Designing a nanobody against a bacterial KANL3/Tex30 hydrolase-like protein

A tyrosine on a loop near the N-terminus marks this site on the target, a bacterial KANL3/Tex30 alpha/beta hydrolase-like domain-containing protein. Around it lie other loops and helices bearing aliphatic and acidic side chains. Every structure and binding effect described here was computed, not measured.

Target sequence: MNTFILPGYSSSNKEWLEQCSTSISVDGFIRPVYWDHWKDEKEIFDAKEKANLIARHSKGDKVNIIAKSIGTIVASLVINQIPDQINKVIFCGIPLNDINSLEKKIILDSIAKIDKAKIICLQNNKDPHGDESQVKDFLSDSIEIKIKEADNHSYNYFKDFNDFLNS

Starting nanobody sequence: QVQLVEYGGGSVQAGGYLRLSCVASGSISSISSTGWYRQAPGKERELVASIFRTGGTLYADSVKGRFTISRDNAKNTVYLQMNSLKPEDTAVYYCAAIRIGLNARIYWGQGTQVTVSS

Backbone model:
Amino acid sequence: MNTFILPGYSSSNKEWLEQCSTSISVDGFIRPVYWDHWKDEKEIFDAKEKANLIARHSKGDKVNIIAKSIGTIVASLVINQIPDQINKVIFCGIPLNDINSLEKKIILDSIAKIDKAKIICLQNNKDPHGDESQVKDFLSDSIEIKIKEADNHSYNYFKDFNDFLNS
Amino acid sequence: QVQLVEYGGGSVQAGGYLRLSCVASGSISSISSTGWYRQAPGKERELVASIFRTGGTLYADSVKGRFTISRDNAKNTVYLQMNSLKPEDTAVYYCAAIRIGLNARIYWGQGTQVTVSS
């Protein structure tokens, strides 16, 4: 079992990634993913390239994914490539205000390929990248949405992550 | 291609104010957010404030209530109004714009110095 942790875009997400990685207690390997552009500002983030690397590193094993913000696009591409290997998926803060209709379709297609019991969305109700009403309209009743009372994009809900991954 | 140019840096006494401007040009229609970052000597660059496509804003705790980020879409300009300045606000201030999506990136301005003397 590999558990991949896919953070948001900015290098400020490194702290979240490390806190999440040390707070998760699940069987197998915990795989925090550090984005290349955090070390080299000239690197262009290519979500398809990142997803291809993750799918290859899974080596046919079952996969958990914890994904935040832009990480939810990468996660969706992984799910679309290896749907039969997916064990459990957590989406945090889908960046609906920042993405286009193609990127939205990629997310919805990924959800449609796995059992809805395998995936949850944690959503801060006043997240500036996409609020509660936007996420509920986008996902409808396709998967469980856990609403949190917050106006930020932080998603430090590590207990909820453990509870779902171990359920 | 996005280019960002900062204006409005300078020296002020503690308790004073400054207004920074960030003028954007190029392929700006796809920008998800624009923000201000700062870097003091010997410290890492830190986020100060962001403004998102929707007009929503985010502030670092250290500047809440003192700084205000705003945007003028007609001029492609983002502003940082800095009030009640403190010596610890002394830093190089950078404008940054982020494009999110399948091919994401960040664009940086050259920076402008802000110096707050006691």
């Amino acid at each position: 079992m590999n558990t991949f942790i896919l953070p948001g875009y900015s290098s400020s997400n490194k702290e979240w990634l490390e806190q999440c990685s040390t707070s998760i207690s699940v069987d197998g390997f915990i795989r925090p993913v550090y984005w290349d552009h955090w070390k080299d500002e000239k690197e262009i983030f290519d979500a398809k390239e990142k997803a291809n690397l993750i799918a290859r590193h899974s080596k046919g094993d079952k996969v958990n994914i914890i994904a935040k913000s832009i990480g939810t696009i990468v996660a969706s591409l992984v799910i679309n490539q290896i749907p039969d290997q997916i064990n459990k998926v957590i989406f945090c803060g889908i960046p609906l205000n920042d993405i286009n209709s193609l990127e939205k379709k990629i997310i919805l297609d990924s959800i449609a390929k796995i059992d809805k019991a395998k995936i949850i969305c944690l959503q801060n109700n006043k997240d500036p990248h996409g609020d509660e009403s936007q996420v509920k309209d986008f996902l409808s009743d396709s998967i469980e949405i856990k609403i949190k009372e917050a106006d930020n994009h932080s998603y430090n809900y590590f207990k909820d992550f453990n509870d779902f991954l171990n359920s | 291609q996005v280019q960002l140019v900062e204006y409005g840096g300078g020296s002020v006494q503690a308790g004073g104010y400054l207004r920074l401007s960030c003028v954007a040009s190029g392929s700006i229609s796809s920008i998800s957010s624009t923000g201000w970052y700062r870097q003091a000597p010997g410290k890492e660059r830190e986020l100060v404030a962001s403004i998102f496509r929707t007009g929503g804003t985010l502030y670092a705790d250290s500047v809440k209530g003192r700084f205000t980020i705003s945007r003028d879409n007609a001029k492609n300009t983002v502003y940082l109004q800095m009030n009640s300045l403190k010596p610890e606000d002394t830093a190089v201030y950078y404008c940054a714009a982020i494009r999110i999506g399948l091919n994401a990136r960040i664009y940086w301005g050259q920076g402008t110095q802000v110096t707050v003397s006691s």

Numbering is sequential along each chain, not by an antibody scheme. In the starting model, the binder's CDR3 lay against the target's Tyr9, formed backbone hydrogen bonds with Phe45 and Ala47, and reached Glu103. CDR1 met the target's Asp98, CDR2 met Asn97, Pro128 and His129, and the binder's framework Arg45 formed a salt bridge with Glu41. Each step made substitutions in the binder and was compared with the best design so far.

The first step put isoleucine in place of Arg105 in CDR3 and was predicted to be harmless, with no real gain. Both side chains only grazed the target's Tyr9 and Ile44, which may explain why the charge mattered little. A few contacts shifted elsewhere, and arginine was kept.

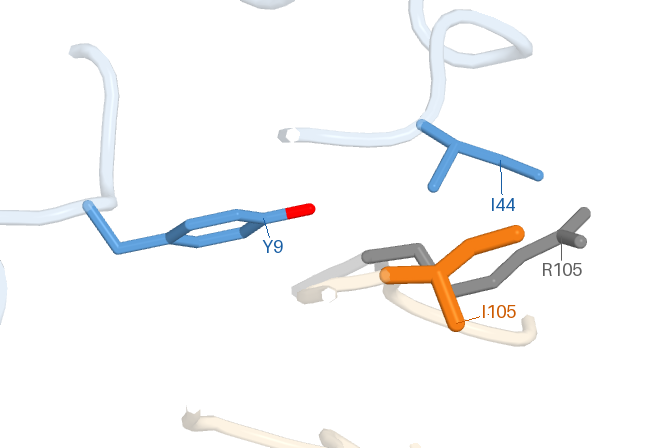
Isoleucine in place of Arg105 near the target's Tyr9 and Ile44, with the old side chain gray, the new one orange and target residues blue. Each close-up shows one of several predicted models, with close polar atoms joined by dashes; a bond that most other predictions lack is treated as absent in the text.

Phenylalanine in place of Leu102 and glutamate in place of Ala104, both in CDR3, were predicted to destabilize the complex greatly. Leu102 had rested against the target's Glu103 and Ile106, and Ala104 against Tyr9 and Phe45, with both making backbone hydrogen bonds. The variant could not be placed reliably. A bulky ring or a charge beside aromatic residues could each have upset the fit, and both were dropped.

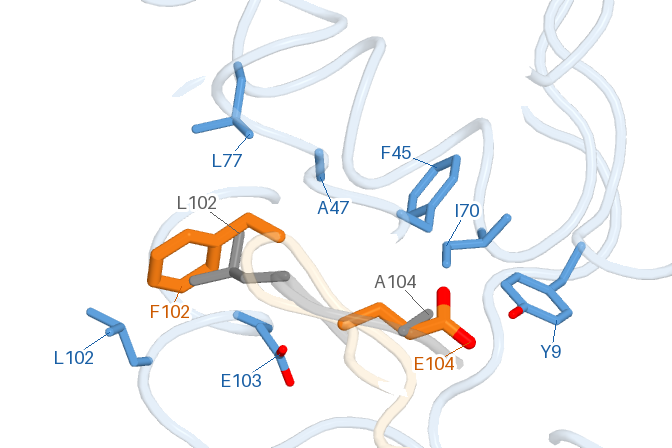
Phenylalanine in place of Leu102 and glutamate in place of Ala104, with the target's Tyr9, Phe45, Ala47 and Glu103.

Asparagine in place of Ser32 in CDR1 was predicted to be harmful. Serine had rested against the target's Asp98, and asparagine added hydrogen bonds to its side chain and backbone. However, the binder's Ile98 lost contact with the target's Tyr9, and the binder's Ile106 lost its backbone hydrogen bond there. The new bonds may have come at the expense of CDR3's seating, though that link is uncertain. Serine stayed.

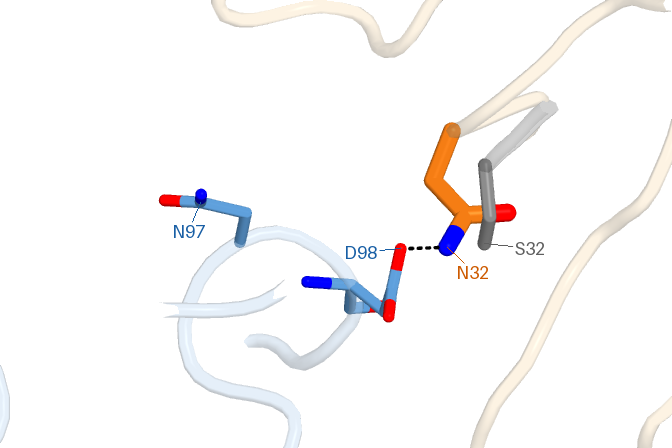
Asparagine in place of Ser32, beside the target's Asn97 and Asp98.

With leucine in place of Asn103 in CDR3, the complex was predicted to be more stable. Asparagine had hardly reached the target's Phe45 and Asp46, whereas leucine lay against Ile44 and Asp46, plausibly covering that loop better. The binder's Ser32 and Phe52 also gained contacts around the target's Asn97 and Asp98. The same two Tyr9 contacts disappeared as in the previous step, so their loss alone did not decide an outcome. This became the best design so far.

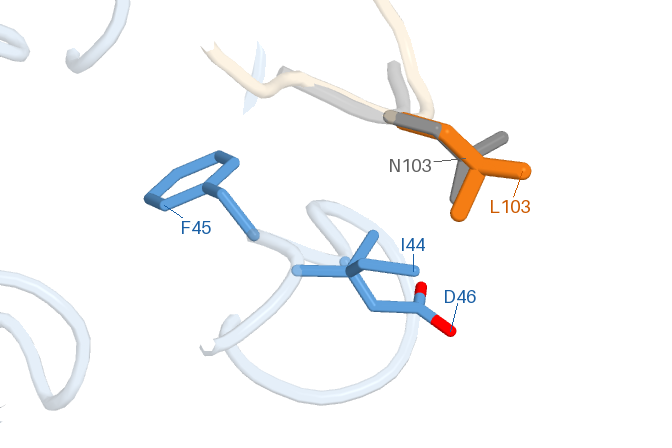
Leucine in place of Asn103, along the target's Ile44, Phe45 and Asp46.

The next step, serine in place of Gly101 and glutamine in place of Leu103 in CDR3, was predicted to destabilize the complex. Glutamine traded leucine's packing for a hydrogen bond to the target's Asp46. Serine, like glycine, only brushed the target's Ile70 and Glu103, and the binder's Phe52 left Asn97. Either substitution could have been responsible, and neither was kept.

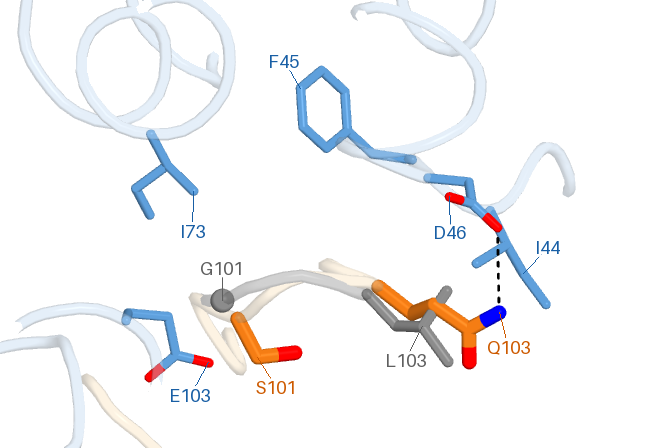
Serine in place of Gly101 and glutamine in place of Leu103, with the target's Ile44, Asp46, Ile73 and Glu103.

Serine in place of Ala104 and threonine in place of Ile106, again in CDR3, were predicted to be helpful. Serine preserved alanine's packing on the target's Tyr9 and Phe45 and its backbone pairing with Phe45. Isoleucine had by now been only skimming Tyr9, but threonine hydrogen-bonded to it through both backbone and side chain. A hydroxyl is a natural partner for tyrosine, although the pair shared the credit. The binder's Ile98 returned to Tyr9, and its Arg45 and Arg53 regained their bonds to Glu41 and Asn97, while Ser32 and Phe52 gave up their recent gains. Both substitutions were carried forward.

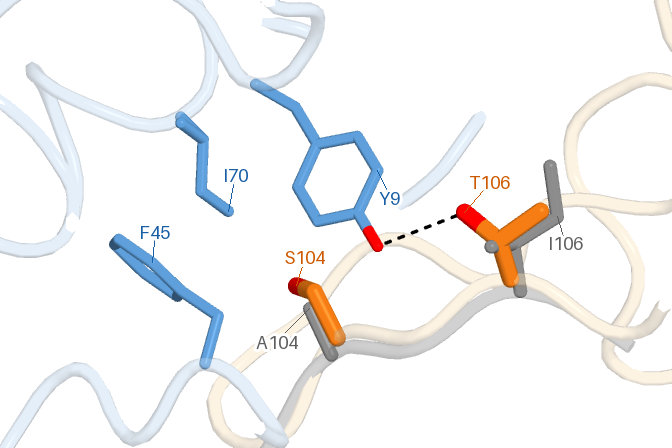
Serine in place of Ala104 and threonine in place of Ile106, with the target's Tyr9, Phe45 and Ile70.

A large loss of stability was predicted for asparagine in place of Gly101 together with leucine in place of Thr106. No trustworthy pose emerged. Leucine lacks the hydroxyl that had bonded to the target's Tyr9, and asparagine added bulk where glycine had sat close to Ile70, Ile73 and Glu103. Either could have mattered, and the pair was discarded.

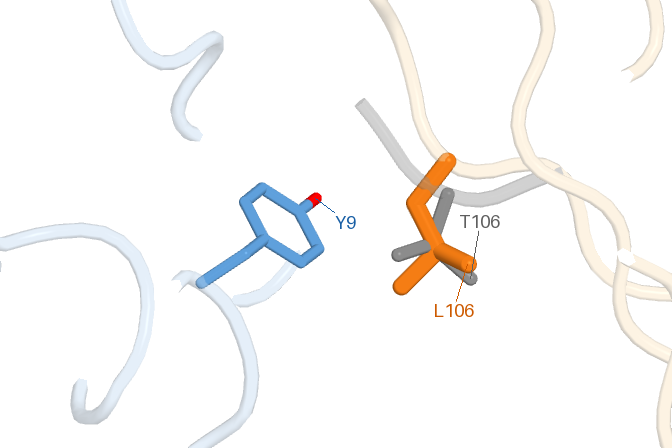
Leucine in place of Thr106 beside the target's Tyr9, with the variant laid onto the earlier design's pose.

Glycine in place of Arg53 in CDR2, combined with phenylalanine in place of Leu102, was predicted to be very harmful. Arg53 had hydrogen-bonded to the backbone of the target's Asn97, and Leu102 had nestled among Lys48, Glu103 and Ile106. For a second time, a variant with this phenylalanine had no dependable placement, suggesting that the ring fitted poorly, though it was never tested alone. Both original residues stayed.

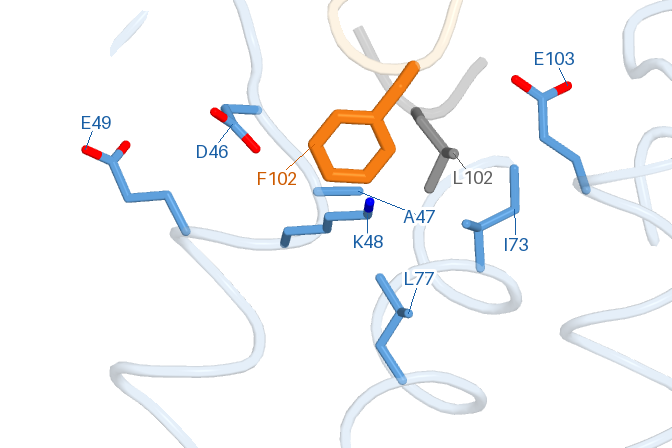
Phenylalanine in place of Leu102, laid onto the earlier design's pose, near the target's Ala47, Lys48, Leu77 and Glu103.

Asparagine in place of Thr54 and serine in place of Gly56, both in CDR2, were predicted to stabilize the complex. Threonine had leaned on the target's Asn97, whereas asparagine leaned on Pro128. Serine just reached that proline from a position that had made no steady contact. CDR2 may have settled better against the proline ring, but these modest changes do not fully explain the gain. The pair entered the best design so far.

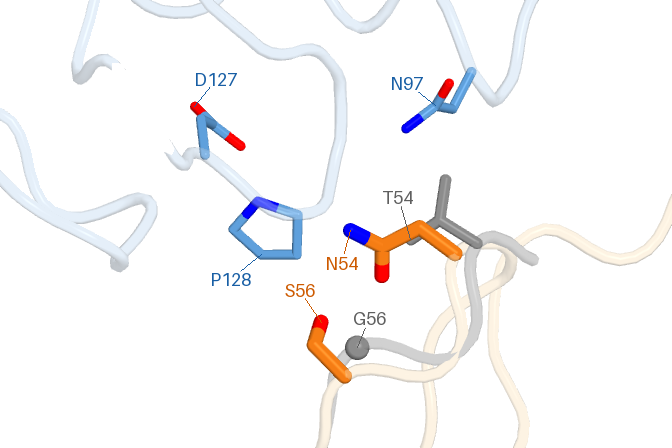
Asparagine in place of Thr54 and serine in place of Gly56, with the target's Asn97, Asp127 and Pro128.

Alanine in place of Asn54 with phenylalanine in place of Gly101 was predicted to be severely destabilizing. The variant's position on the target was unresolved. Alanine shortened the side chain that had met the target's Pro128, while phenylalanine probably needed more room than glycine had occupied beside Ile70 and Ile73. Neither was retained.

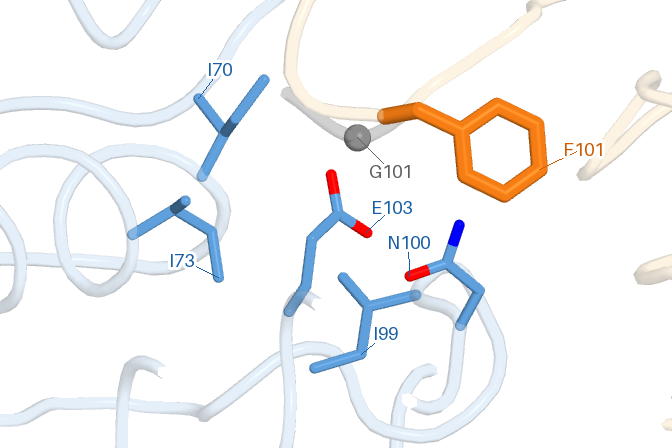
Phenylalanine in place of Gly101, among the target's Ile70, Ile73, Ile99 and Glu103.

For lysine in place of Ser56 and leucine in place of Gly101, the prediction was one of considerable harm. Both touched more of the target than their predecessors: lysine lay on Pro128, and leucine on Ile99, Asn100 and Glu103. Yet the binder's Leu102 lost contact with the target's Lys48, hinting that added bulk had displaced the tip of CDR3. The design was left unchanged.

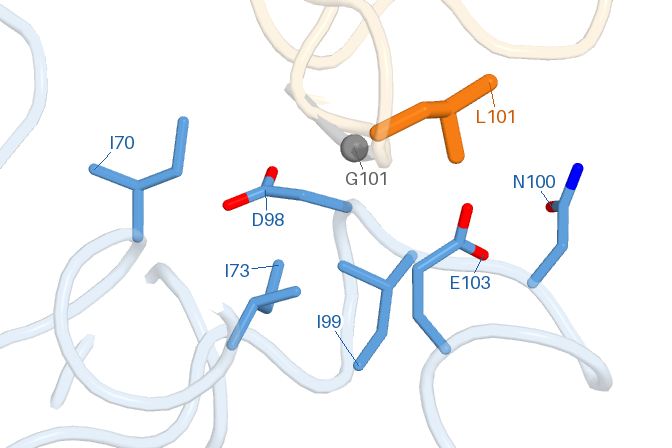
Leucine in place of Gly101, with the target's Ile70, Ile99, Asn100 and Glu103.

Threonine in place of Ser32 and glycine in place of Ser104 were predicted to destabilize the complex sharply. Threonine still met the target's Asp98. Glycine kept the backbone pairing with Phe45 but lost the packing on Tyr9 and Phe45, probably leaving a gap and a looser loop. The binder's Asn54 and Arg105 also came away from Pro128 and Ile44, while its Ile100 picked up Pro95. Threonine's share was unknown, and both serines stayed.

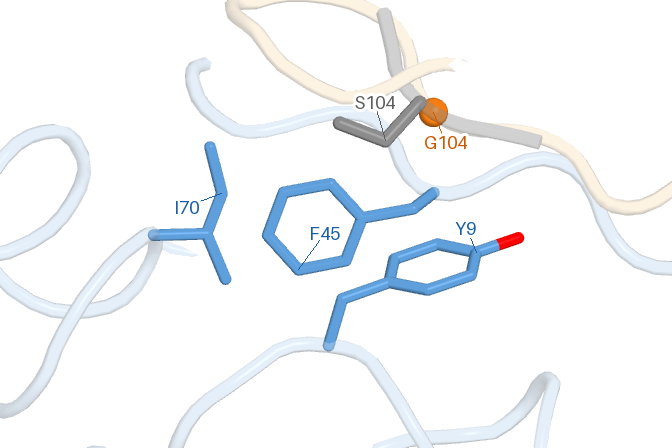
Glycine in place of Ser104, beside the target's Tyr9, Phe45 and Ile70.

Methionine in place of Ile100 and glutamate in place of Leu102, both in CDR3, were predicted to do great harm. Ile100 had spanned the target's Tyr9 and Asp98, and the new pair yielded no credible pose. Glutamate would have put a negative charge in leucine's place next to the target's Glu103 and Ile106, a likely mismatch, though flexible methionine may have contributed. Both were set aside.

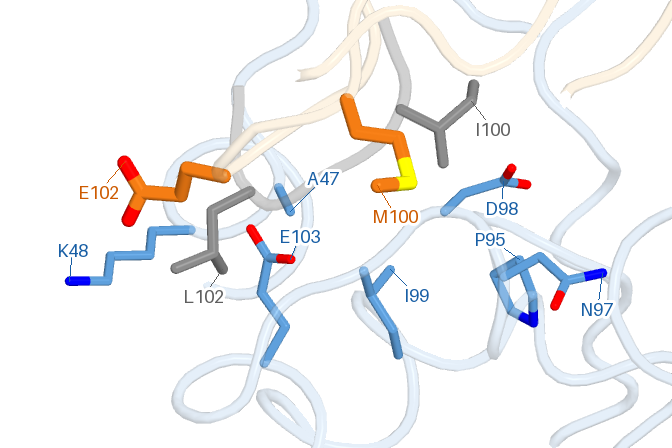
Methionine in place of Ile100 and glutamate in place of Leu102, laid onto the earlier design's pose, near the target's Lys48, Asp98 and Glu103.

Glutamate in place of Ser33 in CDR1 left predicted stability about the same. Serine had made no steady contact, and glutamate only glanced off the target's His129, so this position appeared peripheral. Serine remained.

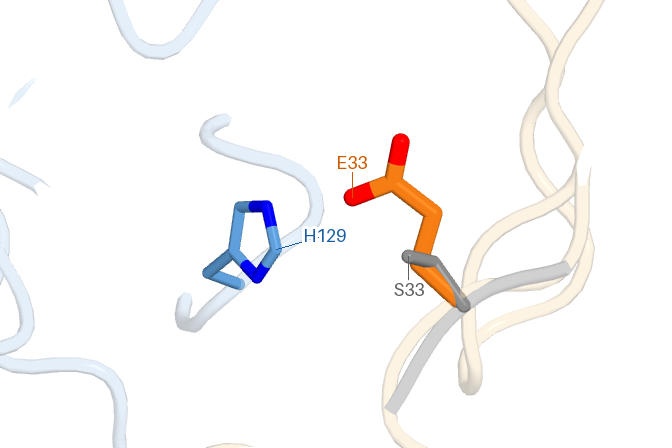
Glutamate in place of Ser33, near the target's His129.

Leucine in place of Gly101, now with alanine in place of Ser104, was predicted to be strongly harmful. Alanine reproduced serine's contacts and had been accommodated earlier, which cast suspicion on leucine. It pressed against the target's Ile70, Ile73, Pro95, Asp98 and Ile99 and made a backbone hydrogen bond to Glu103. The binder's Leu102 again left Lys48, this time meeting the target's own Leu102. The extra contacts may have reflected crowding, and the pair was not adopted.

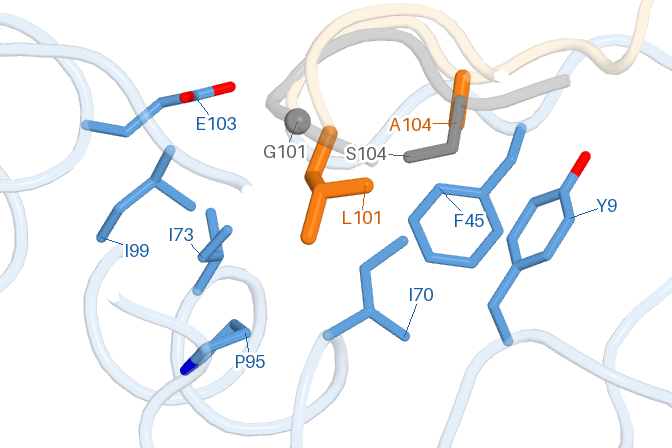
Leucine in place of Gly101 and alanine in place of Ser104, with the target's Tyr9, Phe45, Ile70, Ile73 and Ile99.

Lysine in place of Arg53 and glutamine in place of Leu103 were predicted to be harmless but were no improvement, so neither was kept. Lysine matched arginine's packing on the target's Asn97 and its hydrogen bond to that backbone. Glutamine only brushed Ile44, Phe45 and Asp46. Its tolerance here suggested that serine at binder position 101 had been the greater liability in their earlier pairing.

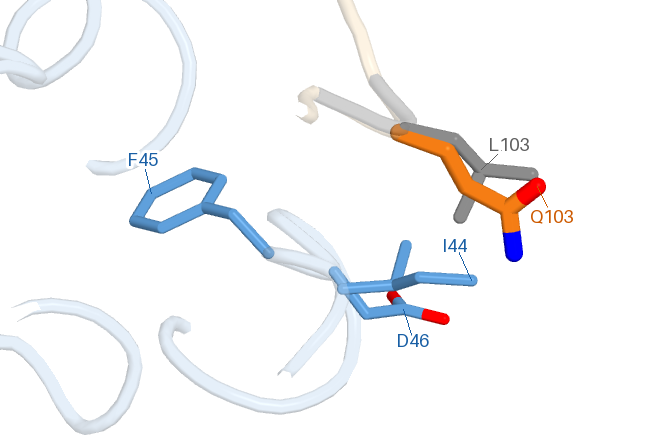
Glutamine in place of Leu103, along the target's Ile44, Phe45 and Asp46.

The best design overall carried Asn54, Ser56, Leu103, Ser104 and Thr106. It was predicted to form a far more stable complex than the starting nanobody, with a confidently modelled interface.

Final sequence: QVQLVEYGGGSVQAGGYLRLSCVASGSISSISSTGWYRQAPGKERELVASIFRNGSTLYADSVKGRFTISRDNAKNTVYLQMNSLKPEDTAVYYCAAIRIGLLSRTYWGQGTQVTVSS

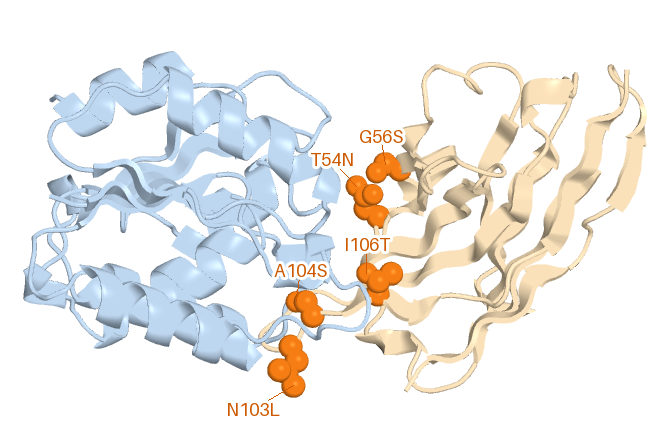
The whole final complex, with the target pale blue, the binder pale orange and side chains that differ from the start as orange spheres.

The predictions favored a binder whose CDR3 surrounded the target's Tyr9, with isoleucines at binder positions 98 and 100, a small side chain at 104 and threonine's hydroxyl at 106. Backbone bonds from binder residues 102 and 104 to the target's Ala47 and Phe45 anchored the loop. Leucine suited 102, between the target's Lys48, Glu103 and Ile106, and also 103, over Ile44 and Asp46, where glutamine was tolerable in one pairing. In support, they favored the binder's Ser32 at Asp98, arginine or lysine at 53 for the Asn97 backbone, Phe52, Asn54 and Ser56 around Pro128, and Arg45 opposite Glu41.

They disfavored asparagine at binder position 32 and, on evidence from paired substitutions only, any replacement tried for Gly101, phenylalanine or glutamate at 102, and glutamate or glycine at 104. Added contacts at the tip of CDR3 were no substitute for keeping its compact shape.